# Changes to a minibinder against phosphoglycerate mutase

The target is the 2,3-diphosphoglycerate-dependent phosphoglycerate mutase from Thermodesulfobacteriota.

Target sequence: MNIVGLIRHGPTAWNQEKLIQGTSDVPLDEGVFAAAPWQRLLEEHGPWDRVVCSSLCRCRRTCELLFPGLAFEVDSDLREQDWGEWTGATLAEIEQRFPGAIAAQERRGWDFTPAGGESRRAVLSRALAAISRLTAGRDGERILLVTHLGVIKMLLNHLHGSQFLPGQSLPVAKRALHLLSERGGELAIINHSIELP

Starting binder sequence: MSESEEEFEELFEEYLEAAEQVREYYANEDDVSHEAKQEAKQRFNEVRDELLELLEEHDDFEGAAEIYVAVENFSAILQLEIDDVD

Computed backbone of the complex, before any changes:
């Protein structure tokens, strides 16, 4: 059995301004990132045999600050959902330009797909493929993934059996460690939303 | 005011209160536990569903269809807003 841990990258200026980031390579806001609480939480649930992060710089920089001087792997399949034409906008701006478009997409569940972007289903598929590659032929490993909230929510909702429809909600803490078991290609939730102290 | 109109006004006020609580909790995430935030979200979802159901049952109610769509749109925006997109 392997253990897969999931955490979100640290904050960015676009998080603060409520701008949709998607695959834009927005940098980590290092001035407001506190590594020590994360390091304590990760040590409590460690040791971690491998650290793998998204290819986006906010995740890579989060890894550098959490694990100074230590190697980590990069996997581009852990990157955030491509939000297409909604990238760089607030939800209010999207609703103003396209009234009802957000609600229409939410009703699509796993097929939520901003124009020119990725569906939630496509993101889930590549995230599961990444985990499959990382765990293949391995046993007894604890692997930490540093990724994005969208990827975490899609993995957790999938394993929970959610249809991602309005009113369906697996509660997912944004500043937390989430733990999965992996055995023979089968994933399961051990515990999720283990919050920073 | 009819019974259904009184019921609507009470439920709509509860909907607005639940929405404001969710927005307030997620604006102050460091001061609010994950459990409290999830309870607020669950309350909001429950009240929203009750409100939408009432509006469907009373489609002869003036403006019910327009209000239904407005509640759906606002609720969808709020859900994505509090989920904090990356």
């Amino acid at each position: 059995m392997n253990i897969v841990g999931l955490i979100r990258h640290g904050p960015t200026a676009w998080n603060q301004e409520k701008l949709i980031q998607g695959t834009s390579d927005v940098p980590l806001d290092e001035g407001v990132f506190a590594a020590a609480p994360w390091q304590r939480l990760l040590e409590e649930h460690g040791p971690w045999d491998r650290v793998v992060c998204s290819s986006l710089c906010r995740c890579r920089r989060t890894c550098e600050l959490l694990f100074p001087g230590l190697a980590f792997e990069v996997d581009s399949d852990l990157r955030e959902q491509d939000w297409g034409e909604w990238t760089g906008a607030t939800l209010a701006e999207i609703e103003q330009r396209f009234p009802g478009a957000i609600a229409a997409q939410e009703r699509r569940g796993w097929d939520f797909t901003p124009a020119g972007g990725e569906s939630r289903r496509a993101v889930l598929s590549r995230a599961l493929a990444a985990i499959s590659r990382l765990t293949a032929g391995r046993d007894g490993e604890r692997i930490l993934l540093v990724t994005h909230l969208g990827v975490i929510k899609m993995l957790l909702n999938h394993l929970h059996g959610s249809q991602f429809l309005p009113g369906q909600s697996l509660p997912v803490a944004k500043r937390a460690l989430h733990l999965l078991s992996e055995r023979g290609g089968e994933l399961a939730i051990i515990n999720h939303s283990i919050e920073l102290p | 005011m009819s019974e259904s109109e009184e019921e609507f006004e009470e439920l709509f006020e509860e909907y607005l209160e639940a929405a404001e609580q969710v927005r307030e909790y997620y604006a102050n995430e460091d001061d609010v536990s994950h459990e409290a935030k999830q309870e607020a979200k669950q309350r909001f979802n429950e009240v929203r569903d009750e409100l939408l159901e009432l509006l469907e049952e009373h489609d002869d109610f003036e403006g019910a269809a327009e209000i239904y769509v407005a509640v759906e749109n606002f609720s969808a925006i709020l859900q994505l807003e509090i989920d904090d997109v990356d």

Every structure and every effect on binding reported here comes from computation, with no experiment behind it.

Trial 1. The change p.His34Leu, in the binder's second helix, ranks about level with the starting design. His34 lies against target Pro171, Val172, Ala173, Ser193 and Glu195, with a backbone hydrogen bond to Glu195, whereas leucine keeps only Ala173. The contacts do not explain why this loss costs so little. His34 stays.

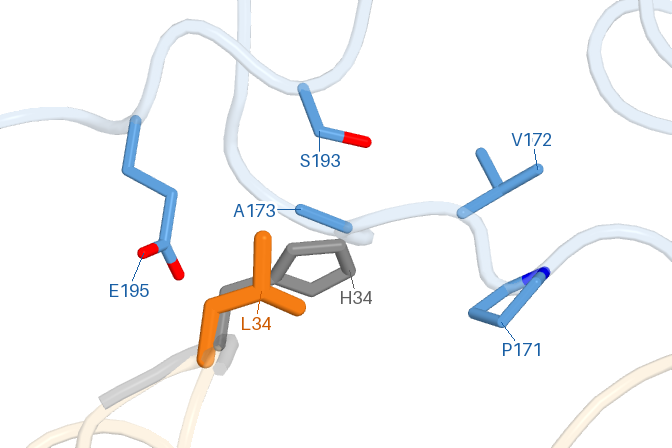
Close-up of p.His34Leu, with the old side chain in gray, the new one in orange, and target Pro171, Val172, Ala173, Ser193 and Glu195 in blue. In every panel, a dashed line is a polar contact in that particular model; a bond that most other predictions lack is treated as absent in the text.

Trial 2. Together, p.Lys41Arg and p.Leu80Pro rank far worse and are dropped. Lys41, in helix 2, only grazes target Ser169, while Leu80, in helix 3, rests against target Leu91, Glu106 and Phe112. The variant cannot be placed reliably on the target. Proline lacks the amide hydrogen that a helix needs and may disrupt helix 3, although neither change is tested alone.

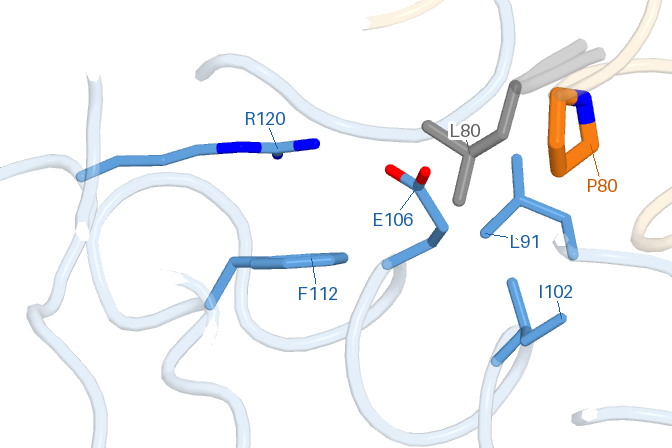
The p.Leu80Pro site with target Leu91, Ile102, Glu106, Phe112 and Arg120.

Trial 3. In helix 3, p.Ile77Lys leaves the ranking essentially unchanged and is not kept. Isoleucine touches target Glu95, and the longer lysine also reaches target Leu91 and Ile102. No salt bridge to Glu95 appears, so the added positive charge seems to go unused.

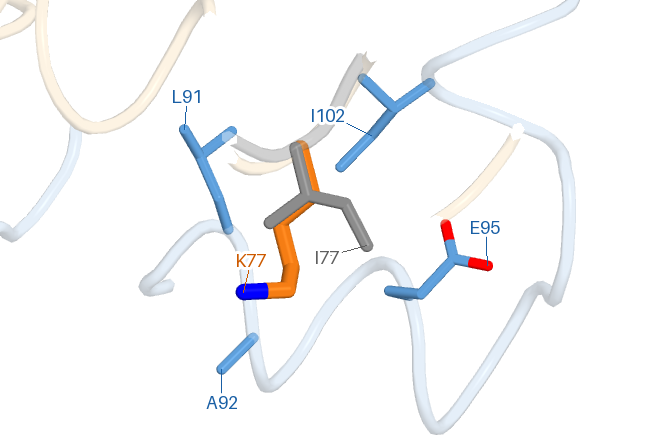
View of p.Ile77Lys beside target Leu91, Ala92, Glu95 and Ile102.

Trial 4. With p.Leu80Val, the design is expected to be a weaker binder. Valine still meets target Leu91 and Glu106 but loses Phe112. Its shorter reach may fill this largely hydrophobic site less well, and its β-branched shape is also less suited to a helix. Leu80 is retained.

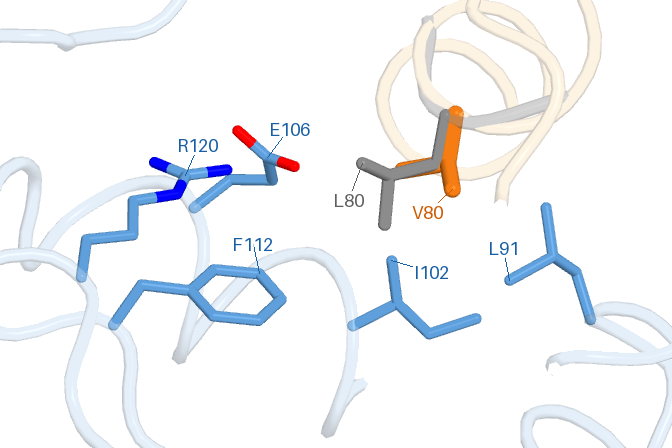
Close-up of p.Leu80Val with target Leu91, Ile102, Glu106, Phe112 and Arg120.

Trial 5. The p.Ile77Tyr variant ranks about the same as the best design so far and is set aside. The ring keeps the contact with target Glu95 and adds Leu91 and Ala92. As with lysine, wider contact brings no clear gain, which suggests a position that tolerates quite different side chains.

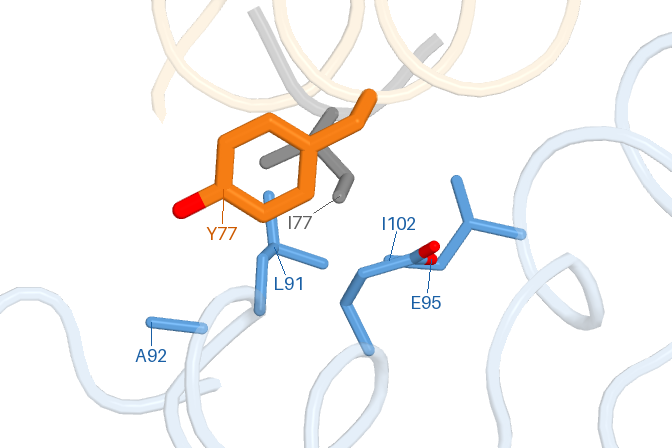
The p.Ile77Tyr site with target Leu91, Ala92, Glu95 and Ile102.

Trial 6. The change p.His34Phe ranks better and gives the best design so far. Phenylalanine covers the same target patch as histidine (Pro171, Val172, Ala173, Ser193 and Glu195), without the backbone hydrogen bond. A nonpolar ring plausibly suits the proline, valine and alanine better than a polar one. Since leucine covers less of the patch and gains nothing, size or shape appears to matter alongside hydrophobicity.

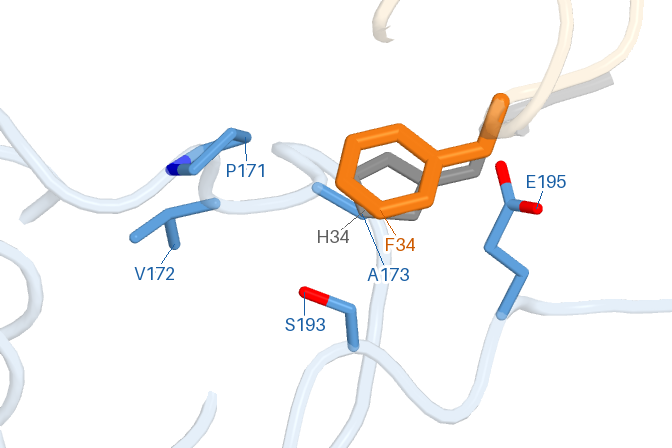
View of p.His34Phe with target Pro171, Val172, Ala173, Ser193 and Glu195.

Trial 7. Adding p.Ala76Tyr and p.Asp86Tyr to the Phe34 design makes it rank worse, and neither is kept. In helix 3, Ala76 touches target Ile102, Ala103 and Glu106; tyrosine gives up Ile102 and adds Arg107 and Pro166. Asp86, the binder's last residue, forms a salt bridge with target Arg8, hydrogen bonds with His9 and Asn15, and backbone-mediated bonds with Gln21, Gly22, Arg58 and Leu149. Tyr86 contacts only target Asn15 and Lys18. Losing a small acid from this polar, basic pocket is the likelier cause, but the two changes are not separated.

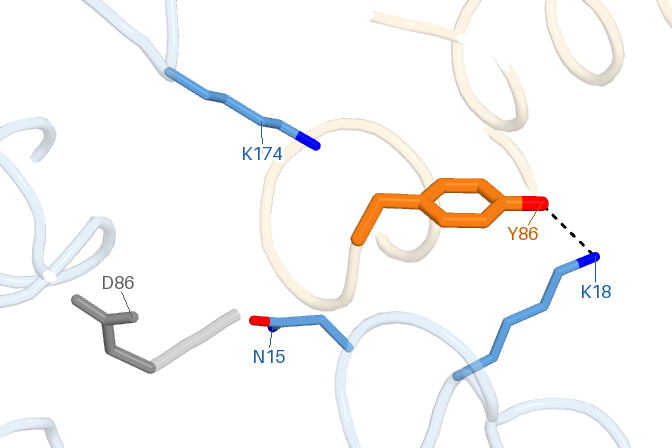
Close-up of p.Asp86Tyr with target Asn15, Lys18 and Lys174, the old binder laid onto the new pose.

Trial 8. The ranking holds roughly steady with p.Ala70Met, which is not carried forward. Neither alanine nor methionine makes a consistent target contact from this part of helix 3, so the larger side chain presumably has nothing to add to the interface.

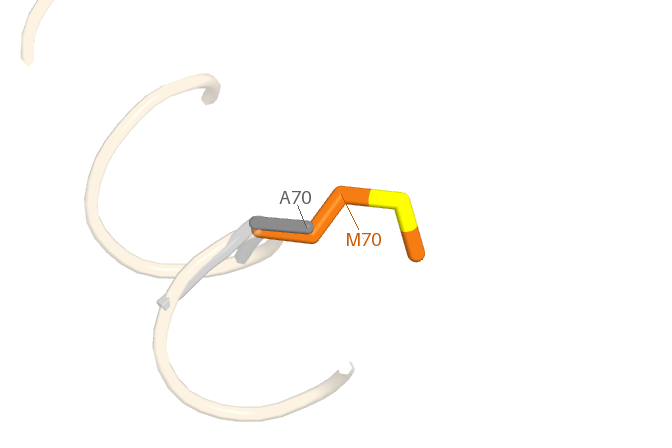
The p.Ala70Met site, with no target residue near enough to be drawn.

Trial 9. In the binder's C-terminal loop, p.Asp84Gly is expected to give a stronger binder and joins Phe34 in the best design so far. Aspartate forms a salt bridge with target Arg8 and leans on Lys174. Glycine gives up both and makes a backbone hydrogen bond to target Lys153. Its flexibility may let the tail settle more comfortably, and removing one of several neighboring acids may ease repulsion within the binder.

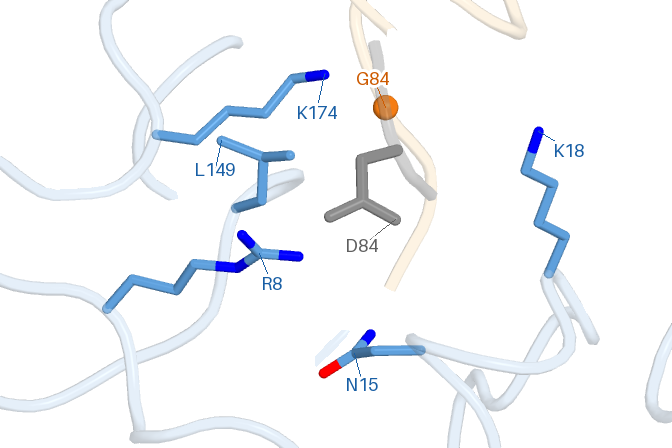
View of p.Asp84Gly with target Arg8, Asn15, Lys18, Leu149 and Lys174.

Trial 10. The pair p.Glu81Asp and p.Val85Tyr ranks better, and both are carried forward. At binder position 81 in helix 3, the shorter acid preserves a salt bridge with target Lys18. In the tail, Tyr85 keeps valine's contacts with target Ile20 and Trp83, extends to Lys18 and Leu91, and hydrogen-bonds to the Lys18 backbone. Nearby, binder Ile77 gains target Leu91, and binder Leu80 loses target Phe112. Tyrosine's ring and hydroxyl offer a plausible explanation, though no variant isolates their contribution.

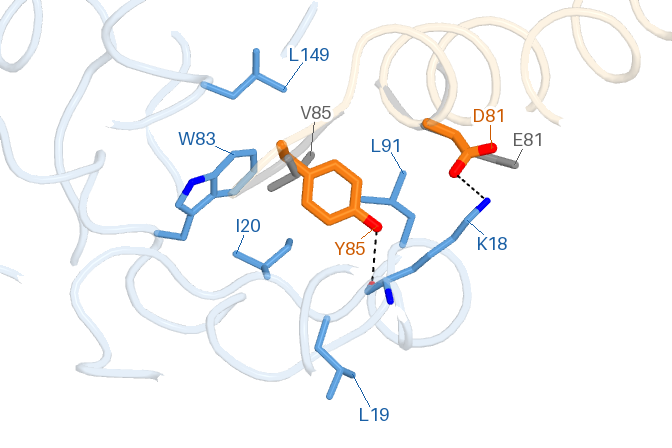
Close-up of p.Val85Tyr and p.Glu81Asp with target Lys18, Leu19, Ile20, Trp83, Leu91 and Leu149.

Trial 11. Combining p.Tyr26Trp and p.Asn73Arg makes no appreciable difference to the ranking, and neither is adopted. Either ring at position 26, in helix 1, only brushes target Lys174. In helix 3, Asn73 makes marginal contact, whereas arginine forms a salt bridge with target Glu95 and lies against Pro99 and Gly100. Binder Lys41 and Arg48 also gain hydrogen bonds to the target, while binder Ile77 loses target Ile102. The cost of desolvating and ordering these long charged side chains may offset their new interactions.

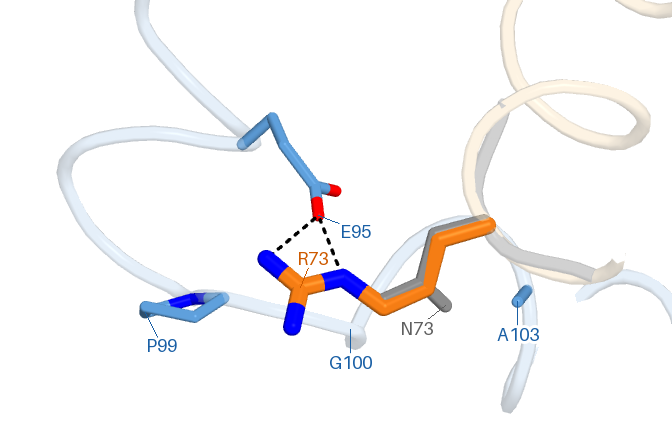
The p.Asn73Arg site with target Glu95, Pro99, Gly100 and Ala103.

Trial 12. With p.Ala76Pro, the design ranks far worse, so alanine stays. Ala76 sits against target Ile102 and Ala103, but the variant yields no dependable model of the complex. Proline probably distorts helix 3 where it meets the target.

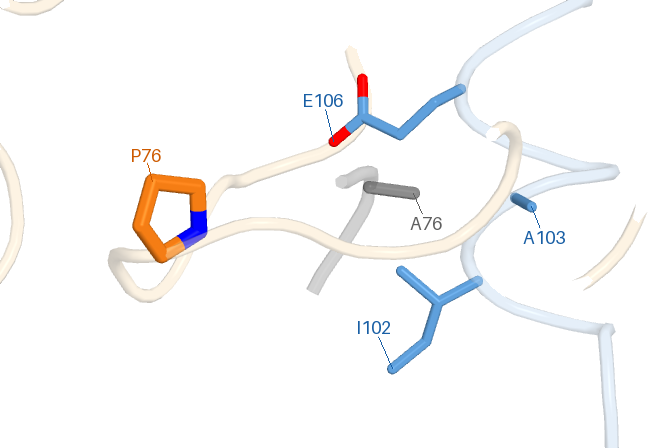
View of p.Ala76Pro laid onto the earlier design's pose, with target Ile102, Ala103 and Glu106.

Trial 13. The p.Asp81Pro variant is expected to be a much weaker binder and is discarded. Asp81 pairs with target Lys18; with proline, the binder's placement becomes uncertain. The charge is lost, but the similar outcomes of the other proline-containing variants suggest that damage to helix 3 also contributes.

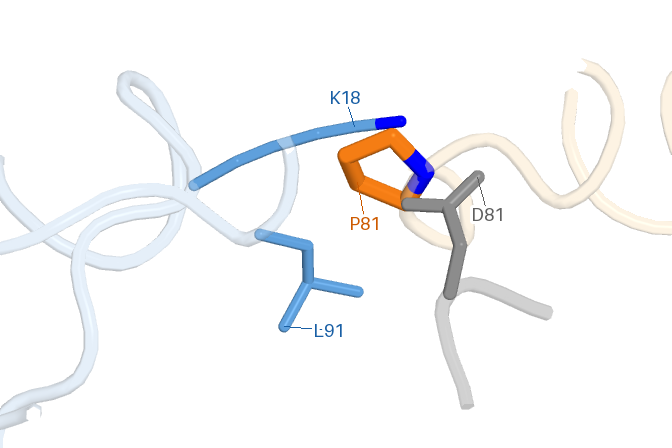
Close-up of p.Asp81Pro laid onto the earlier design's pose, with target Lys18 and Leu91.

Trial 14. At the end of helix 3, p.Asp83Tyr ranks worse and is not kept. In the best design so far, Asp83 only skims target Leu149, Lys153, Ser169 and Lys174. Tyrosine presses against target Lys153, Phe164 and Ser169 and hydrogen-bonds to Asn157 and the Leu170 backbone. These added contacts do not account for the result; the loss of a negative charge near the target's lysines is one possibility.

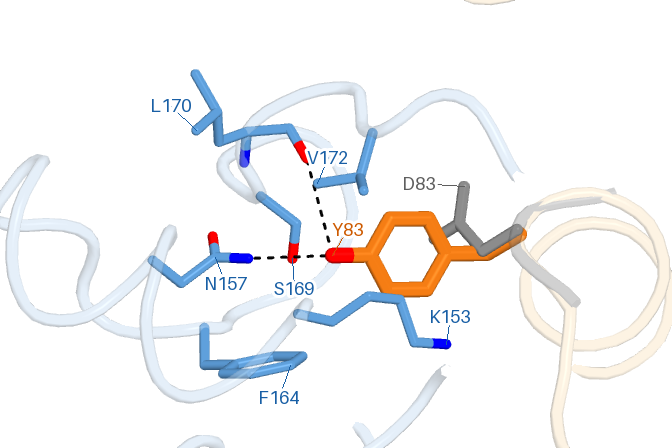
The p.Asp83Tyr site with target Lys153, Asn157, Phe164, Ser169, Leu170 and Val172.

Trial 15. The change p.Gly84Leu ranks far worse, and glycine remains. The backbone hydrogen bond to target Lys153 disappears, and leucine settles against target Ile20, Trp83 and Leu91. Binder Tyr85 loses Ile20 and Trp83, and binder Ile77 loses Leu91. Leucine thus appears to displace tyrosine from its site and rearrange the tail. Renewed contacts of binder Leu80 with target Phe112, and of binder Asp83 with target Lys153, evidently do not compensate.

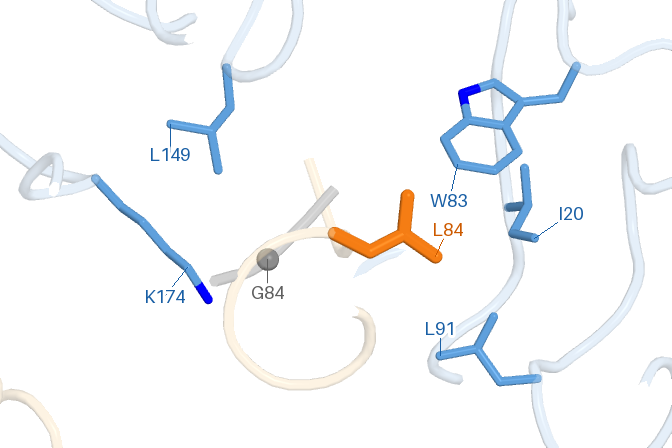
View of p.Gly84Leu with target Ile20, Trp83, Leu91, Leu149 and Lys174.

The best design overall is that of trial 10, carrying p.His34Phe, p.Glu81Asp, p.Asp84Gly and p.Val85Tyr. It ranks far better than the start, and its interface is predicted with confidence.

Final binder sequence: MSESEEEFEELFEEYLEAAEQVREYYANEDDVSFEAKQEAKQRFNEVRDELLELLEEHDDFEGAAEIYVAVENFSAILQLDIDGYD

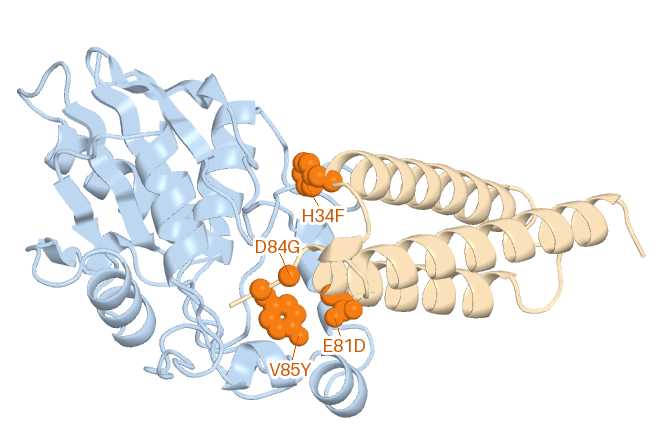
The whole final complex, with the target in pale blue, the binder in pale orange and the side chains that differ from the start as orange spheres.

For this target, the predictions favor a binder tail with glycine at 84, tyrosine at 85 against target Ile20, Trp83 and Leu91, and aspartate at 86 in the polar pocket around target Arg8 and His9. Just before the tail, an acid at 81 pairs with target Lys18. The support for Asp81 over glutamate, for Tyr85 and for Asp86 rests on paired changes. Elsewhere in the binder, the predictions favor a nonpolar aromatic ring at 34 over target Pro171 to Ala173, leucine rather than valine at 80, and aspartate rather than tyrosine at 83. Binder Glu29 and Glu72 form modelled salt bridges with target Lys174 and Arg107, respectively, but their importance is untested.

The larger side chains tried at binder positions 26, 70, 73 and 77 bring no predicted benefit, even where they add contacts. The predictions weigh most heavily against proline in the target-facing stretch of helix 3, and against a bulky hydrophobic residue at 84 that can compete with binder Tyr85 for its site.